Engineer: The target is a nucleotidyltransferase from candidate phyla bacteria, and the binder is a 75-residue minibinder.

Target sequence: MKKDNSLFLNHILQAIEDIEDYIKDTSSQEDFTTDKKTHNAVLRSFQVIGEAANNLDEDFLNIQTDIEWEKVIGMRNFIIHEYFGVDLKIVWDTIKEDLPSFKENIKKLLKDLSPTT

Starting binder: QSKEGRNRYFRKLFKHLLVPVINEMLKDAGKEDEYELKEEDVTDDNIDEYQRIADDYVENPDDPDIEELLELLRR

Backbone model:
């Protein structure tokens, strides 16, 4: 069965938006690291990003080389494996440093695939 | 125009997650006194090989290819 790349890119976008919503009232790295409900929800959302990326067509991934998809996908496995050892300060930095431009890249890919939707 | 032109989202987090997996693999094999991976040892040239080894270990922790890992660490 052929994979629906727009479906999984929308799953990625939704997970990004969920992270943004979870941290909307989180004002500092320290607040993030001590808020168990928030940082656990964020970690689950990073796993969703990796799972959805893993469902993208291999041909799509090979053509869309602007994103290092292997690292996005691999993150899921390692978060599951190292869950209790994850440095939450690095997770916070990743949200602040990488997530905004990653989100814009995902939105561009969706626009290119489905200009009417 | 090579992999250096790719957007490398999440590399900091990825290296942070990868290194403990490799070191766990070394510990399970009794090699932790001889070998250790540090984050600075993970370079653009070797990160993909470490990822493949770590992925294989996570999926099949009872049958790891320790010799492949040791060969990579010796480089």
């Amino acid at each position: 069965m052929k994979k629906d790349n727009s479906l999984f890119l929308n799953h990625i976008l939704q997970a990004i938006e969920d992270i943004e919503d979870y941290i909307k009232d989180t004002s500092s790295q320290e607040d993030f690291t001590t808020d168990k409900k928030t940082h656990n929800a964020v970690l689950r959302s990073f796993q969703v990003i990796g799972e959805a990326a893993n469902n993208l067509d291999e041909d799509f991934l090979n053509i869309q080389t602007d994103i290092e998809w292997e690292k996005v996908i691999g993150m899921r496995n390692f978060i599951i494996h190292e869950y209790f050892g994850v440095d939450l300060k690095i997770v916070w930095d990743t949200i602040k440093e990488d997530l905004p431009s990653f989100k814009e890249n995902i939105k561009k890919l969706l626009k290119d695939l489905s200009p009417t939707t | 125009q090579s992999k250096e032109g790719r957007n490398r989202y999440f590399r900091k987090l990825f290296k942070h997650l990868l290194v403990p997996v490799i070191n766990e693999m070394l510990k399970d094999a009794g090699k932790e006194d001889e070998y250790e991976l540090k984050e600075e040892d993970v370079t653009d040239d070797n990160i993909d090989e470490y990822q493949r080894i770590a992925d294989d270990y996570v999926e099949n922790p009872d049958d790891p290819d320790i010799e492949e890992l040791l060969e990579l660490l010796r480089r």

What is the site like?

Analyst: It is a mostly helical surface, with hydrophobic target residues such as F46, M75, F78, I79 and I90 bordered by acidic ones such as E68, E82 and D93. The binder covers it with a loop and two helices. Structures and effects on binding here are a prediction model's presumably reasonable guesses, not measurements.

Engineer: What does R6Q do in the binder's loop?

Analyst: Predicted affinity is about the same. Glutamine loses the salt bridge to target E70 and the hydrogen bond to I67's backbone, but still bonds to T65's backbone and lies against E68. That salt bridge seems dispensable.

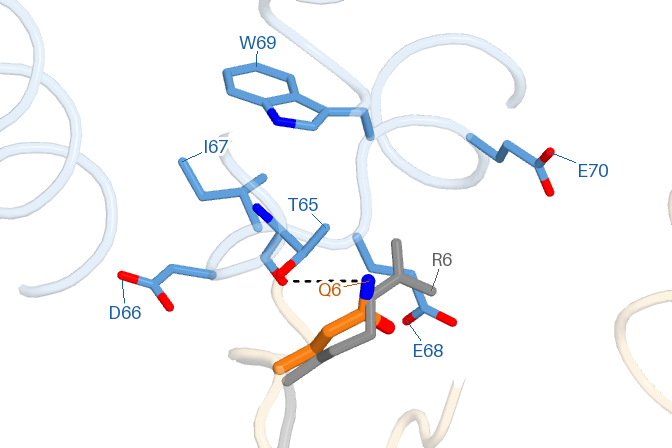
R6Q near target T65 to E70, with the old side chain gray, the new one orange and target residues blue. In every panel, a dashed line is a polar contact in that particular model; the discussion ignores those that don't recur across predictions.

Engineer: And L13R/L17E/L18R/Y57Q?

Analyst: Predicted affinity is far lower, with no reliable pose. The three leucines of the first helix cover target M75, F78, I79 and I90, while binder Y57 only grazes H81. Putting charges on that greasy surface is a likely cause.

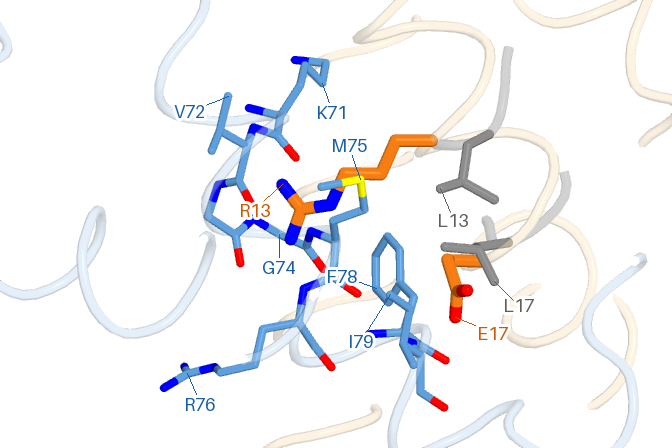
L13R and L17E near target M75, F78 and I79, with the variant laid onto the earlier pose.

Engineer: What about N7D/R8M/L13V/L18G?

Analyst: This variant also has far lower predicted affinity and no dependable placement. In the baseline, binder N7 and R8 meet target D66 and E68. Aspartate brings negative charge to that acidic loop, while valine and glycine shrink the helix's hydrophobic face. Either could contribute.

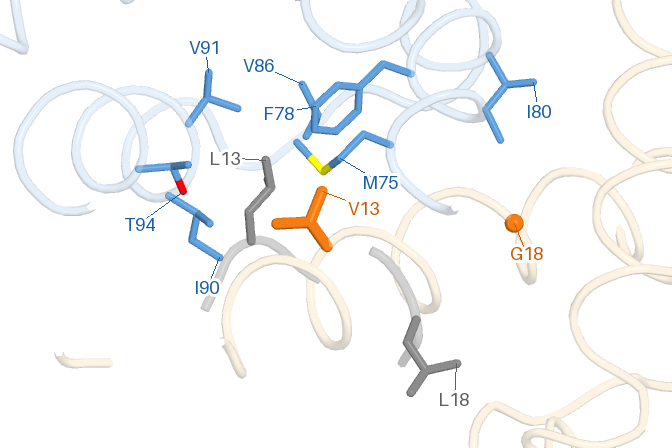
L13V and L18G near target M75, F78, I90 and T94.

Engineer: How does Y9I/L13M/L17Y fare?

Analyst: Far lower in predicted affinity, again without a trustworthy pose. Binder Y9 normally rests on target I67, S101 and F102, and L17 on F78, I79 and V86. The replacements are largely hydrophobic, so shape may matter too.

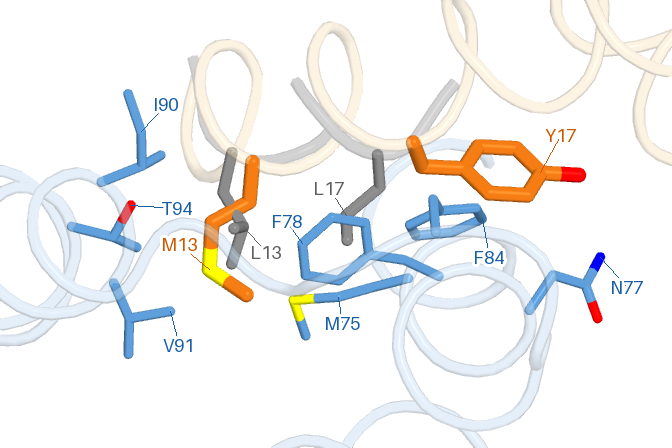
L13M and L17Y near target M75, F78 and I90.

Engineer: What happens with N7S/L17F/L18V?

Analyst: Predicted affinity ends up far lower. Serine keeps a hydrogen bond to target D66 but loses the backbone pairing with D66 and E68. Binder F17 and V18 touch the same residues as the leucines, while V58 leaves target F78. These contacts don't fully explain so large a drop.

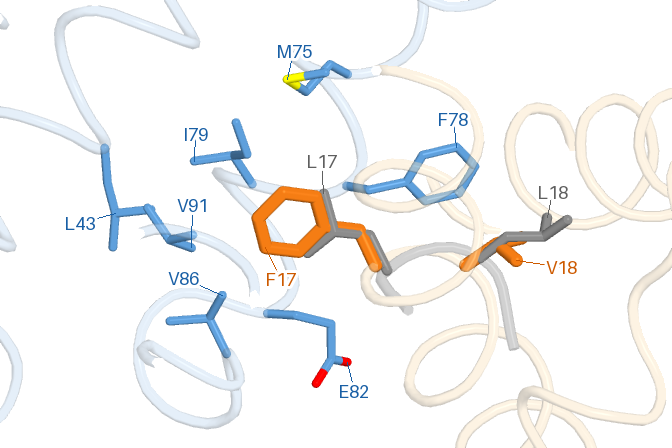
L17F and L18V near target F78, I79 and V86.

Engineer: And N7P alone?

Analyst: It leaves predicted affinity essentially unchanged. Proline, which has no backbone NH, only brushes target D66, and binder R6 loses its contacts with E68 and E70. The hydrogen bonds at position 7 appear to count for little.

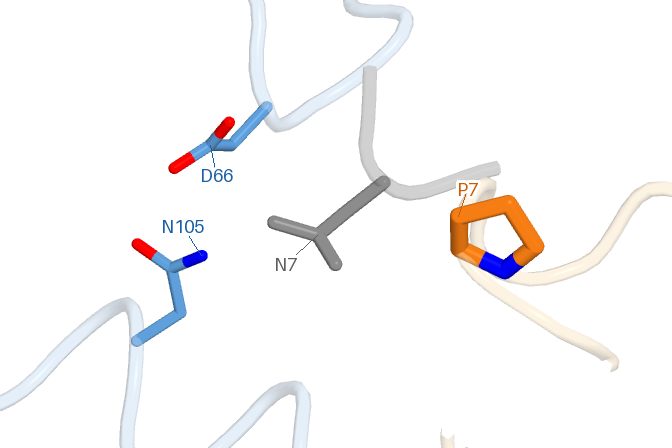
N7P with target D66 and N105.

Engineer: What comes of F14Q/H16G/V58L?

Analyst: Lower predicted affinity. Glutamine keeps target K71 but loses G74 and F78. Glycine gives up histidine's hydrogen bond to D87's backbone and most of its contact with I90. Binder L58 moves from target F78 and H81 to I80 and F84. Reduced cover over F78 may be part of the cost.

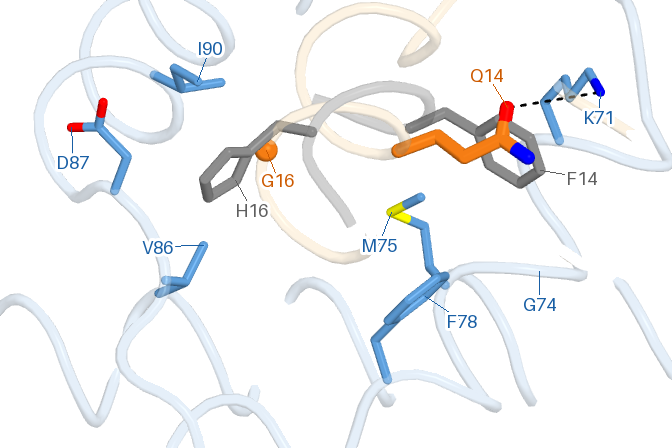
H16G and F14Q near target K71, F78, D87 and I90.

Engineer: How about R8F/Y9W/Q51K/E59A?

Analyst: Predicted affinity is lower, although tryptophan reaches further, adding target D98 and N105. Binder F8 still lies on E68, and A59 loses only a glancing contact with N77. Lysine at 51 drops the hydrogen bonds to target E70 and K71 and puts positive charge near K71, which may offset any gain.

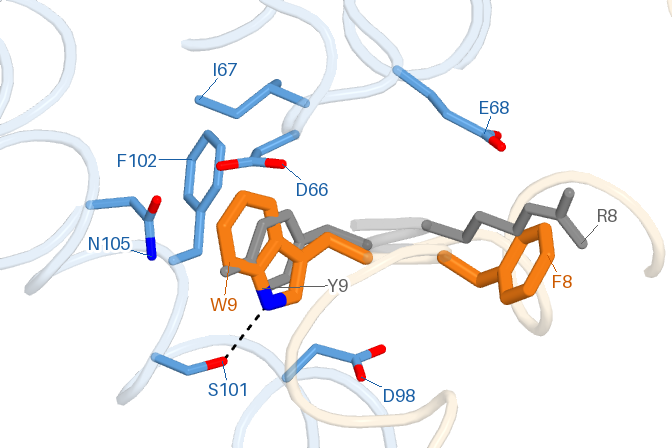
Y9W and R8F near target I67, E68, S101 and F102.

Engineer: What does P20N do?

Analyst: Predicted affinity is higher, and this becomes the baseline. Asparagine keeps proline's contact with target E82 and adds a hydrogen bond to G85's backbone, as does binder H16. Those bonds, and perhaps a more regular helix without proline, seem to outweigh the polar contacts lost at binder R6 and N7.

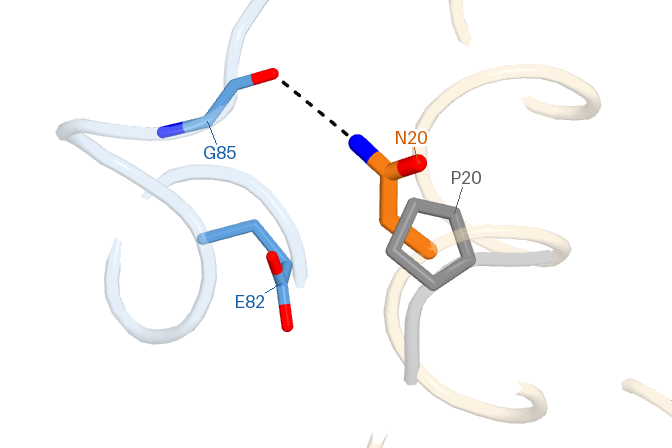
P20N beside target E82 and G85.

Engineer: And K12R/E24S/D55E on top of that?

Analyst: Together they give higher predicted affinity, so all three carry forward. Arginine keeps target I90 and D93 and adds a salt bridge to E97. Serine trades a hydrogen bond to H81 for one to E82, removing an acid that sat near that acid. Binder E55 stays against target F78. Better charge matching is plausible, though no edit is isolated.

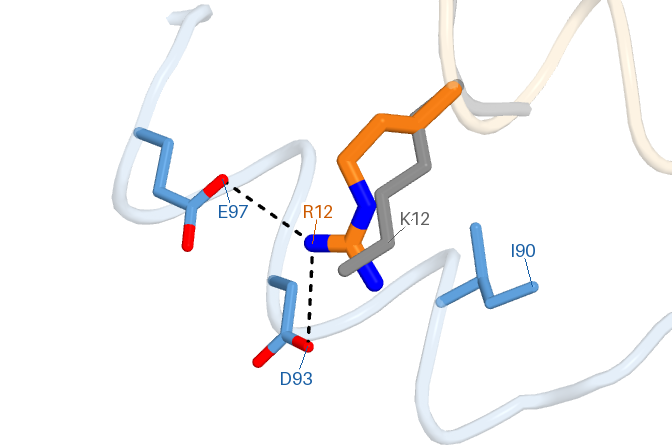
K12R with target I90, D93 and E97.

Engineer: What about F14Q/L17F/E55D?

Analyst: Predicted affinity is far lower. Binder Q14 loses target F78, F17 loses I79, and D55 leaves F78 to bond with N77. Binder L18 and V21 also come off F78, suggesting that the packing around this ring has loosened.

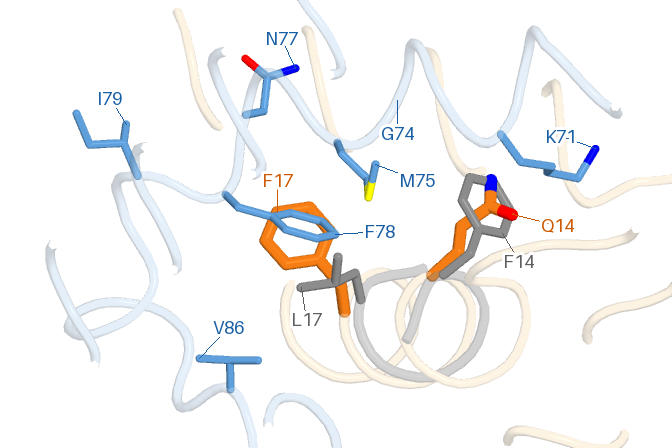
L17F and F14Q near target K71, F78 and I79.

Engineer: How does R11H/F14L/L17M compare?

Analyst: It falls far below the baseline in predicted affinity. Histidine loses the salt bridge to target E68. Binder L14 and M17 keep their partners and add others, while L13 loses target T94 and V58 loses F78. The size of the drop is unexplained, but touching more residues need not mean fitting better.

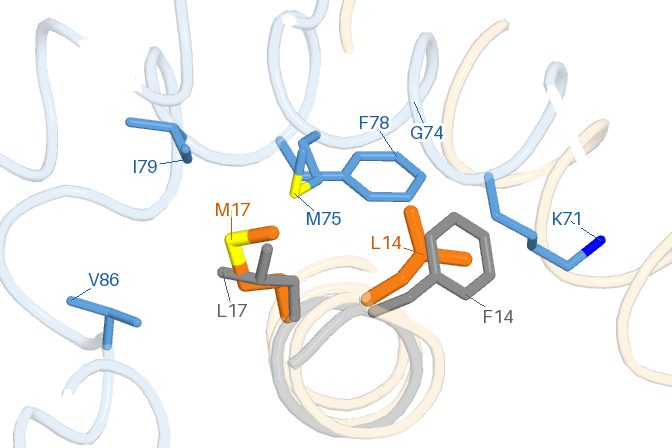
L17M and F14L near target M75, F78, I79 and V86.

Engineer: And R8K/R11E/L13F?

Analyst: Predicted affinity holds level, so the baseline stays. Phenylalanine keeps target M75, I90 and T94 and extends to F46, I79 and V91. Meanwhile binder K8 hardly reaches target E68, and E11 gives up the salt bridge to it. Fuller packing and weaker attraction may cancel.

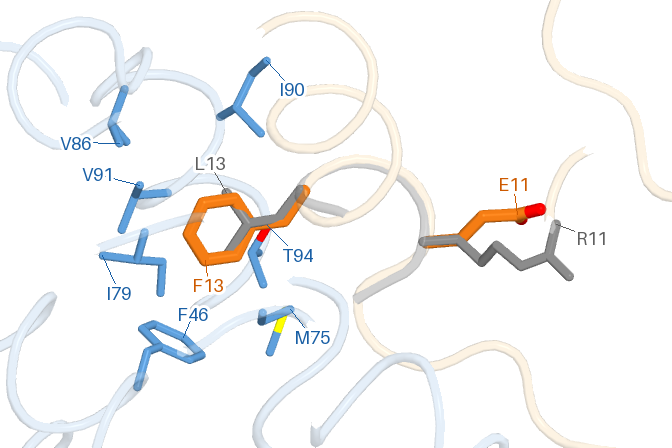
L13F and R11E, with target F46, M75, I79, I90 and V91.

Engineer: What is the effect of Y9F/R11K/A54S?

Analyst: Predicted affinity is lower. Binder F9 loses tyrosine's hydrogen bonds to target S101 and N105, along with its packing on I67 and F102. Its neighbor F10 loses a backbone bond to target D98. Binder K11 no longer pairs with E68, while S54 remains on F78. A displaced loop could explain the decline.

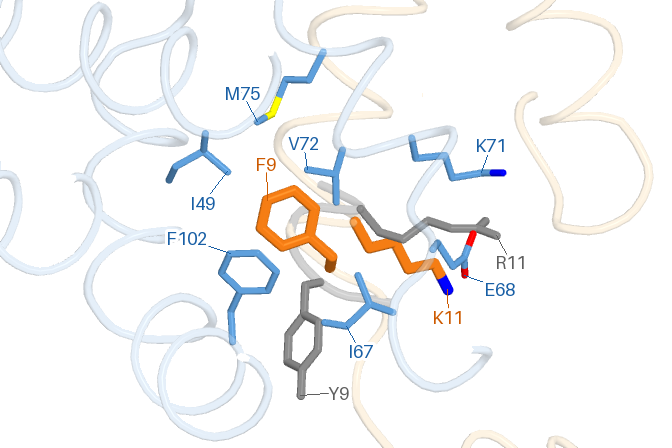
Y9F and R11K near target I67, E68, V72 and F102.

Engineer: And R6K?

Analyst: There is no real change in predicted affinity. Binder R6 has no steady contact in this baseline, and lysine settles against target T65, D66 and E68 to no evident benefit. As with glutamine, the position looks tolerant.

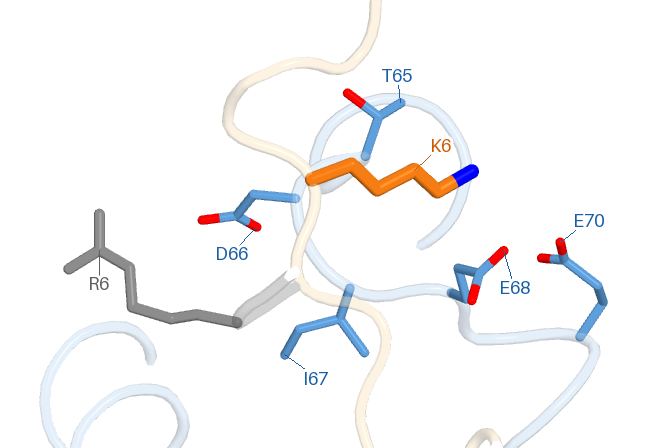
R6K near target T65, D66 and E68, with the old binder laid onto the new pose.

Engineer: What about R11H/L17F/A54M/V58S?

Analyst: The predicted affinity is far lower. Histidine swaps the salt bridge to target E68 for a hydrogen bond. Binder F17 loses I79 and touches N77, while M54 and S58 leave F78 for N77. Binder F14 and L18 lose F78 too, so the helices seem to slip from that ring.

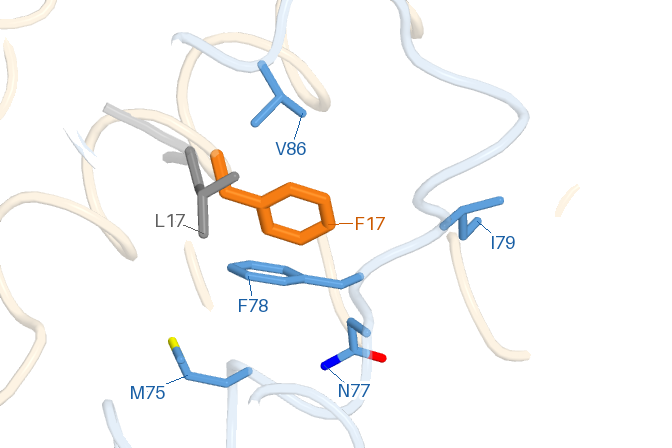
L17F near target N77, F78 and I79.

Engineer: How does K3R/R11E/L13F/V58I turn out?

Analyst: Predicted affinity is higher, and the edits are kept. Binder R3 forms a salt bridge with target E68, which E11 gives up. Binder F13 again reaches target F46, I79 and V91, and I58 adds N77 to its contacts with F78 and H81. Since R11E/L13F was neutral alongside R8K, the difference presumably comes from K3R, V58I or keeping R8.

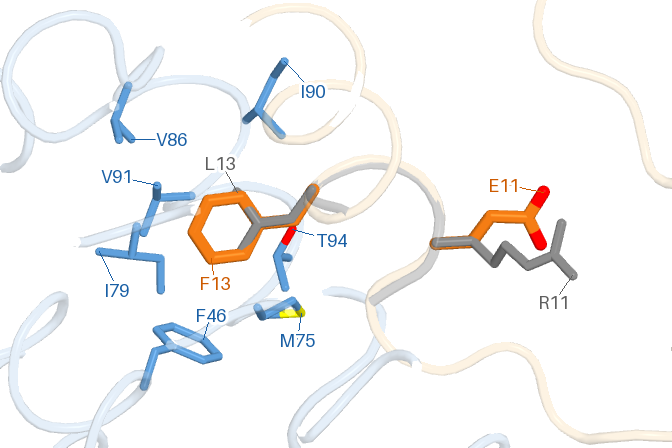
L13F and R11E, with target F46, M75, I79, V91 and T94.

Engineer: Which design is best overall?

Analyst: That last variant, which carries K3R/R11E/K12R/L13F/P20N/E24S/D55E/V58I relative to the start. Its predicted affinity is far higher than the starting binder's, and its interface is modelled with confidence.

Final binder: QSREGRNRYFERFFKHLLVNVINSMLKDAGKEDEYELKEEDVTDDNIDEYQRIAEDYIENPDDPDIEELLELLRR

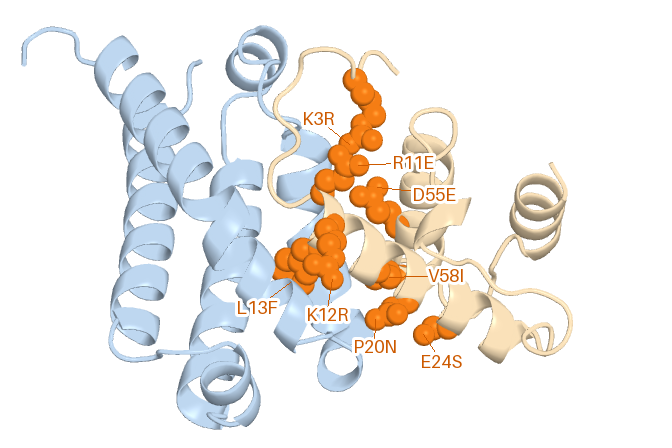
The final complex, with the target pale blue, the binder pale orange and side chains that differ from the start as orange spheres.

Engineer: So what does this target want from a binder?

Analyst: The predictions favor a closely fitted hydrophobic center. Binder F10 and a leucine or phenylalanine at 13 cover the patch around target M75 and T94. Binder F14, L17, L18 and V21 gather on target F78, backed by A54 and a valine or isoleucine at 58. Tyrosine at 9 holds the loop against target I67 and F102.

Around the rim, they favor polar partners: binder H16 and N20 for the backbone near target G85, a small neutral donor at 24 for E82, and arginines at 12 and 3 for D93 and E68. Of these, only N20 is tested alone. Binder positions 6 and 7 appear forgiving.

They disfavor charging or shrinking the central side chains and uncovering target F78. Every variant that replaces binder Y9, F14 or L17 has lower predicted affinity, always alongside other edits, so even similar-looking swaps there deserve caution.